# Tuning a minibinder against a GIY-YIG nuclease family protein

The target is a GIY-YIG nuclease family protein from Eubacteriales.

Target sequence: MDKEKKKALRAQYDQRKPDMGIVCWQNGEKMWIAVSKDAKSDYNSSLFQLQLGIWPNREMQKAFTDNPDSFQWSLLKKLDYKERDEEHSDDLEFLYMMCMDEYPDAQQMRPGKR

Starting binder: QPPLTEEELEEILELWSKYKYKFGGEDIELTREQIEALPPETVRGAIEHFTFEVIPKVEAEEEAAAAQ

All structures and binding effects here are computed rather than measured, so they may be mistaken.

## 1. G45->S and E48->H

Problem: Binder G45 grazes target N44, and E48 forms a salt bridge with target K40. What do G45->S and E48->H do together?

Solution: Predicted affinity falls. S45 rests against target N44 and H48 against target Y13, but the K40 bridge is gone. A new bridge from binder E53 to target R16 apparently cannot compensate.

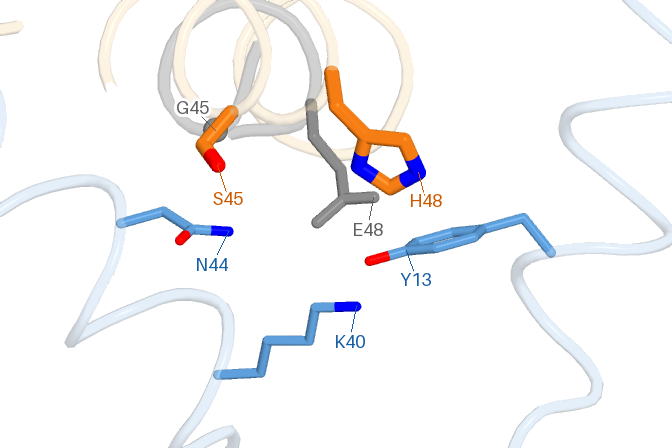
G45->S and E48->H near target Y13, K40 and N44, with old side chains gray, new ones orange and target residues blue. Here and below, any dashes link polar atoms that lie close in one sampled model; the text counts only contacts that most of the models share.

## 2. E48->H

Problem: What if E48->H alone replaces the binder's partner for target K40?

Solution: This mutant is predicted to bind more weakly than the starting design. H48 finds no lasting contact, suggesting that the lost charge pair matters.

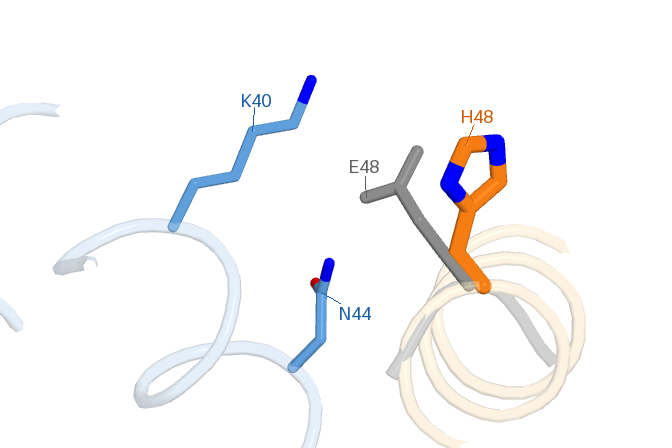
E48->H with target K40 and N44.

## 3. E48->R

Problem: How does E48->R, which reverses the charge facing target K40, affect the binder?

Solution: Computed binding goes down. R48 reaches target Y13 but puts a positive charge beside K40, and binder H49 loses its hydrogen bond to target S41. Both replacements point to a preference for an acid here.

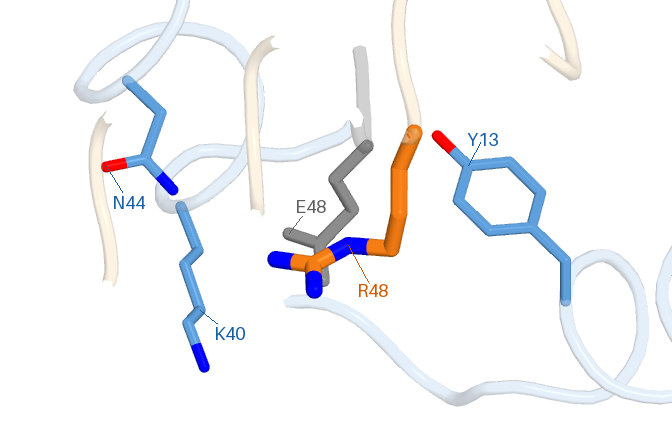
E48->R with target Y13, K40 and N44.

## 4. F23->R and L38->K

Problem: Binder F23 touches target Q49, while L38 lies against target F48 and Q51. What follows from F23->R with L38->K?

Solution: Predicted affinity falls sharply, and the binder can no longer be placed reliably on the target. Burying charges at hydrophobic contacts is probably costly, though neither mutation can be singled out.

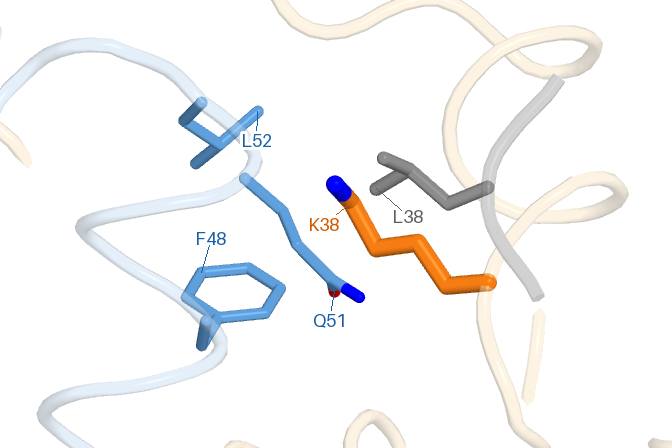
L38->K with target F48, Q51 and L52.

## 5. T42->I

Problem: T42, in the binder's third helix, sits against target L47 and F48. Does T42->I make a difference?

Solution: Predicted affinity is about the same. Isoleucine touches the same two residues, so its extra hydrophobic bulk seems to add little. The starting design remains the current lead.

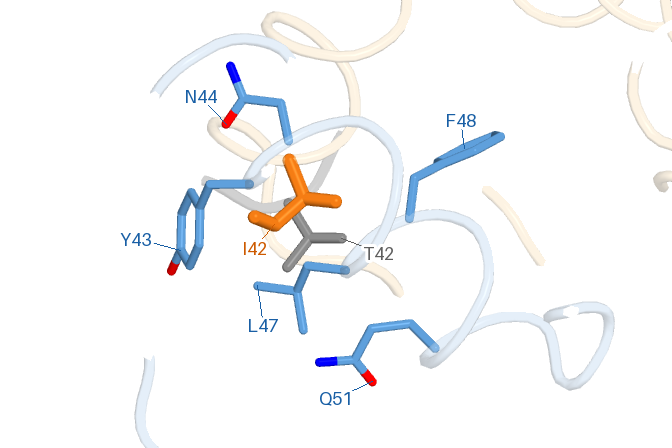
T42->I with target Y43, N44, L47, F48 and Q51.

## 6. W16->F

Problem: W16, in the binder's first helix, contacts target F48 and I54. What does the smaller ring of W16->F do?

Solution: Computed binding holds roughly steady, and the mutation is not kept. F16 reaches both partners, suggesting that either aromatic side chain can cover this patch.

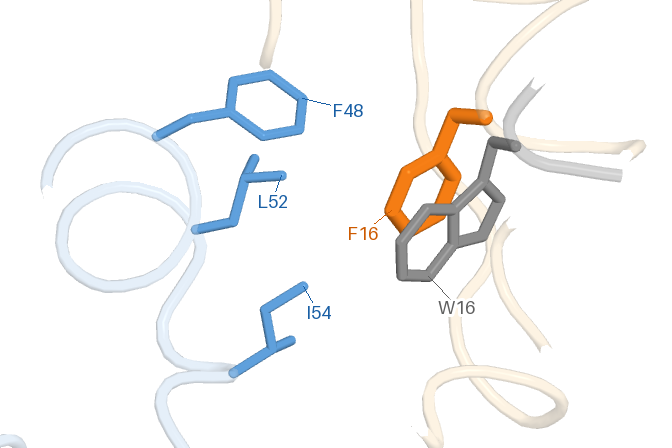
W16->F with target F48, L52 and I54.

## 7. F52->V

Problem: F52, on the binder's third helix, leans on target L9 and Y13. What happens when F52->V shortens it?

Solution: Predicted affinity rises, making this mutant the current lead. V52 keeps only Y13, but binder T51 now touches target L9, and the G45 backbone hydrogen-bonds to target N44. The helix may settle more favorably, despite losing the bond from E53 to target Y13 and the contact from P56 to target R10.

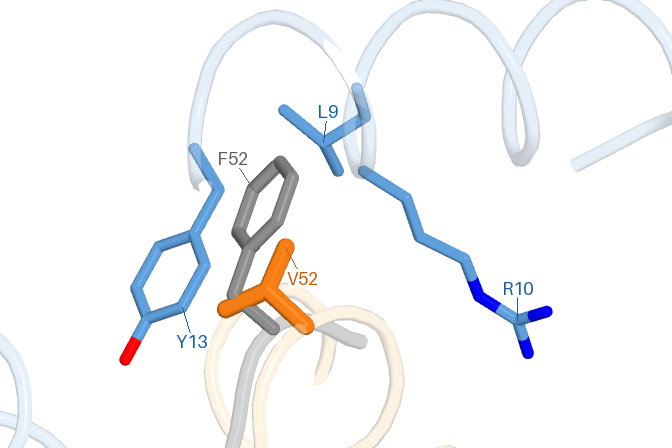
F52->V with target L9, R10 and Y13.

## 8. W16->F alongside V52

Problem: In the current lead, W16 still meets target F48 and I54. How does W16->F fare with V52 present?

Solution: The mutant is predicted to bind more tightly, and F16 is carried forward. Its partners are unchanged, so the contacts do not explain the gain. A mutation that is neutral in one background can matter in another.

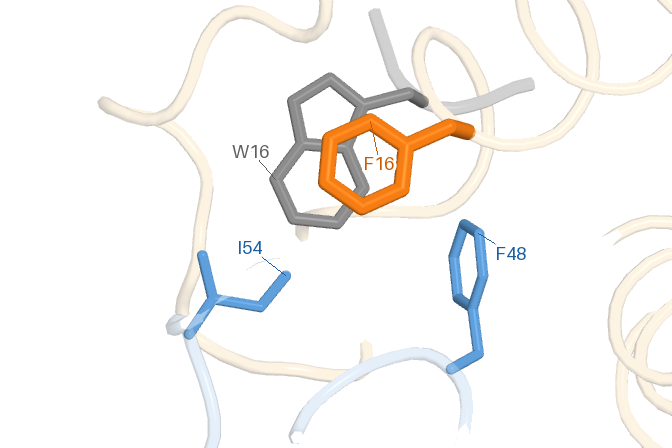
W16->F with target F48 and I54.

## 9. F23->I

Problem: F23, in the binder's first helix, rests on target Q49. What comes of trading its ring for a branched chain with F23->I?

Solution: Predicted affinity is lower, so F23 stays. I23 still touches Q49, while binder V52 loses a contact with target R16 and P56 regains target R10. The ring may help set how the binder sits.

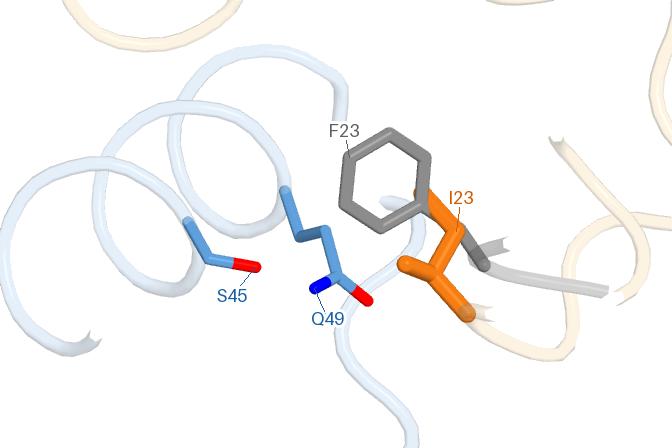
F23->I with target S45 and Q49.

## 10. V52->W and E59->L

Problem: In the current lead, V52 touches target R16, and E59 lies against target K6 in a salt bridge. What do V52->W and E59->L bring?

Solution: The pair is predicted to stabilize the complex, and both join the current lead. W52 spans target L9, Q12, Y13 and R16, while L59 touches K6 without the charge pair. The broad indole plausibly buries more surface, but neither mutation is tested alone. Since valine earlier beat phenylalanine, size cannot be the whole explanation.

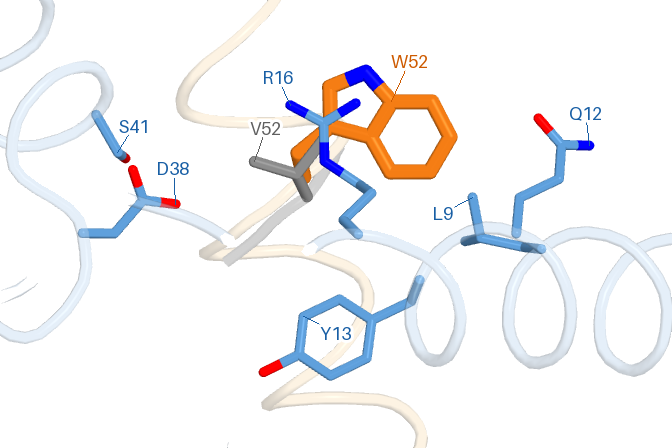
V52->W with target L9, Q12, Y13, R16, D38 and S41.

## 11. H49->G and W52->F

Problem: Binder H49 hydrogen-bonds to target S41 and S45, and W52 covers target L9, Q12, Y13 and R16. How does the complex respond to H49->G with W52->F?

Solution: Computed binding goes down steeply. G49 holds no consistent contact, F52 meets target L9, R10 and Y13, and the binder shifts, losing the bond from G45 to target N44. Shrinking two neighboring side chains probably unseats the helix.

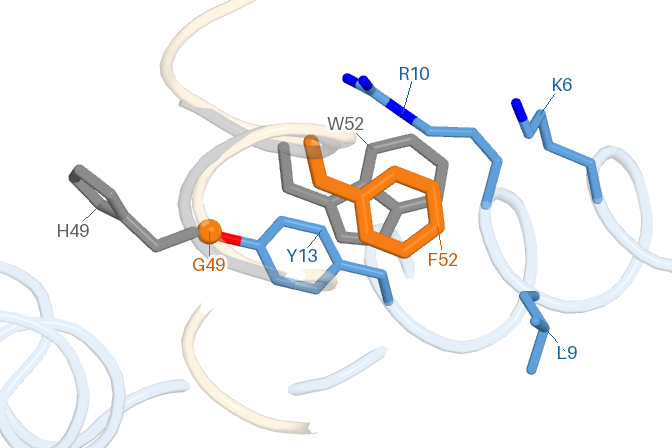
H49->G and W52->F with target K6, L9, R10 and Y13, the old binder overlaid on the new pose.

## 12. Q34->Y and H49->Q

Problem: Q34, in the binder's second helix, only brushes target L52, while H49 bonds to target S41 and S45. What about Q34->Y plus H49->Q?

Solution: Predicted affinity is far lower. Y34 lies against L52 and hydrogen-bonds to the backbone of target Q51, but Q49 holds only S45. The binder moves, and its I35 leaves target F48. Either mutation could drive this apparently costly rearrangement.

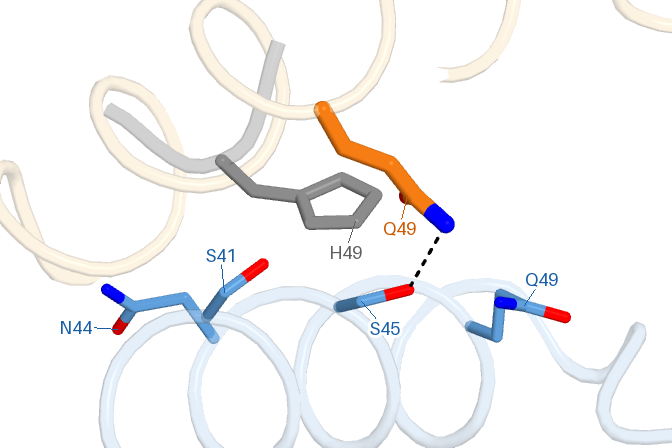
H49->Q with target S41, N44, S45 and Q49.

## 13. G45->Y

Problem: Binder G45 hydrogen-bonds to target N44 through its backbone. What does adding a ring with G45->Y do?

Solution: The mutation is predicted to destabilize the complex greatly. Y45 contacts target K40 and N44, but the backbone bond disappears and binder W52 loses target Q12 and R16. Glycine likely permits a close approach that tyrosine blocks.

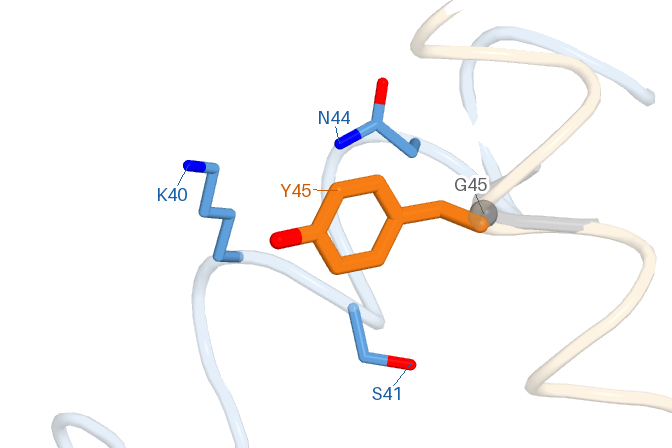
G45->Y with target K40, S41 and N44, the old binder overlaid on the new pose.

## 14. L38->Y and A60->Y

Problem: Binder loop residue L38 nestles against target F48, Q51 and L52, while A60 skims target R10. What results from L38->Y and A60->Y?

Solution: This mutant is predicted to bind much more weakly. Y60 rests on R10 and hydrogen-bonds to target D14, yet binder Y38 and I35 both miss F48, and F16 loses target I54. Disrupting that hydrophobic cluster may outweigh the additions, though the mutations are not separated.

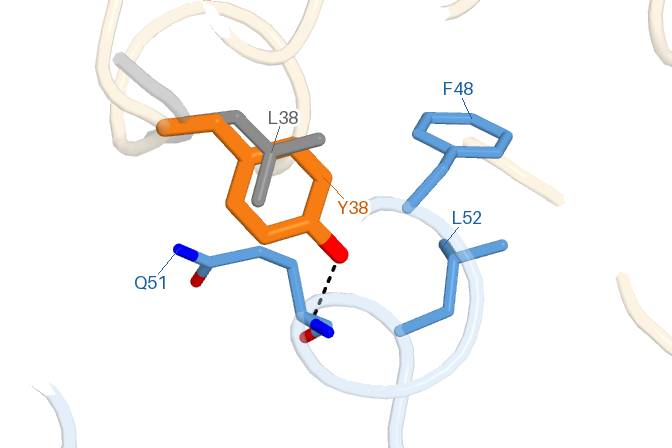
L38->Y with target F48, Q51 and L52.

## 15. I28->T

Problem: I28, in a binder loop, meets target I54. How does the smaller, more polar side chain of I28->T fare?

Solution: Predicted affinity falls a long way. T28 still touches I54, but the binder changes position. Isoleucine probably supplies a nonpolar fit that threonine cannot match.

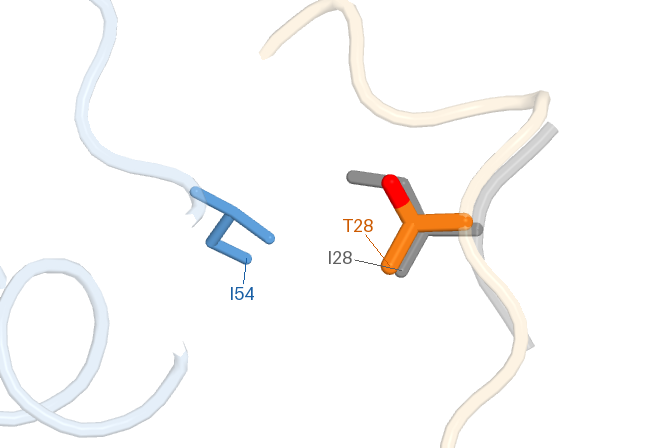
I28->T with target I54.

## 16. H49->G

Problem: Binder H49 bonds to target S41 and S45. What does H49->G do with W52 left in place?

Solution: Computed binding goes down sharply. The G49 backbone bonds to S41, but S45 is released and binder W52 loses target L9. New contacts elsewhere apparently cannot replace histidine's hold on both serines.

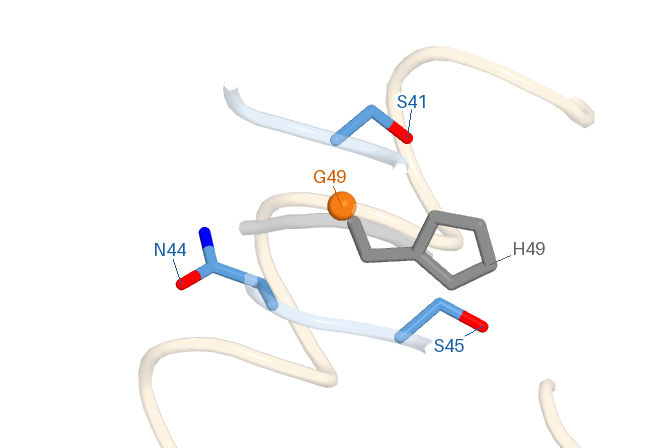
H49->G with target S41, N44 and S45.

## What this target wants

The best design is mutant 10, which carries W16->F, F52->W (by way of valine) and E59->L. Its predicted affinity is far higher than that of the starting binder.

Final binder: QPPLTEEELEEILELFSKYKYKFGGEDIELTREQIEALPPETVRGAIEHFTWEVIPKVLAEEEAAAAQ

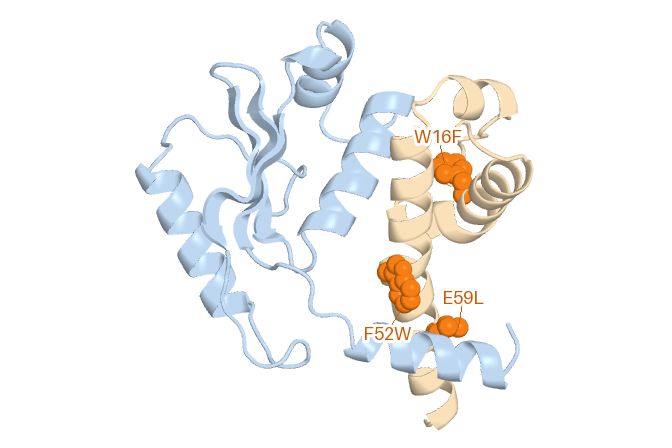
The final complex, with the target pale blue, the binder pale orange and side chains that differ from the start as orange spheres.

The predictions favor a hydrophobic cover over target F48, L52 and I54, built from binder I12, F16, I28, L30, I35, L38 and A46. They disfavor threonine at 28, and mutants that include lysine or tyrosine at 38. Position 42 accepts threonine or isoleucine, while 23 prefers phenylalanine to isoleucine.

Along the binder's third helix, they favor glycine at 45 beside target N44, an acid at 48 opposite target K40, and histidine at 49 between target S41 and S45. Further along, the preferred pair is W52, spread over target L9, Q12, Y13 and R16, with L59 against target K6. They argue against bulk at 45, positive charge at 48 and removing the side chain at 49, even when new contacts appear in exchange.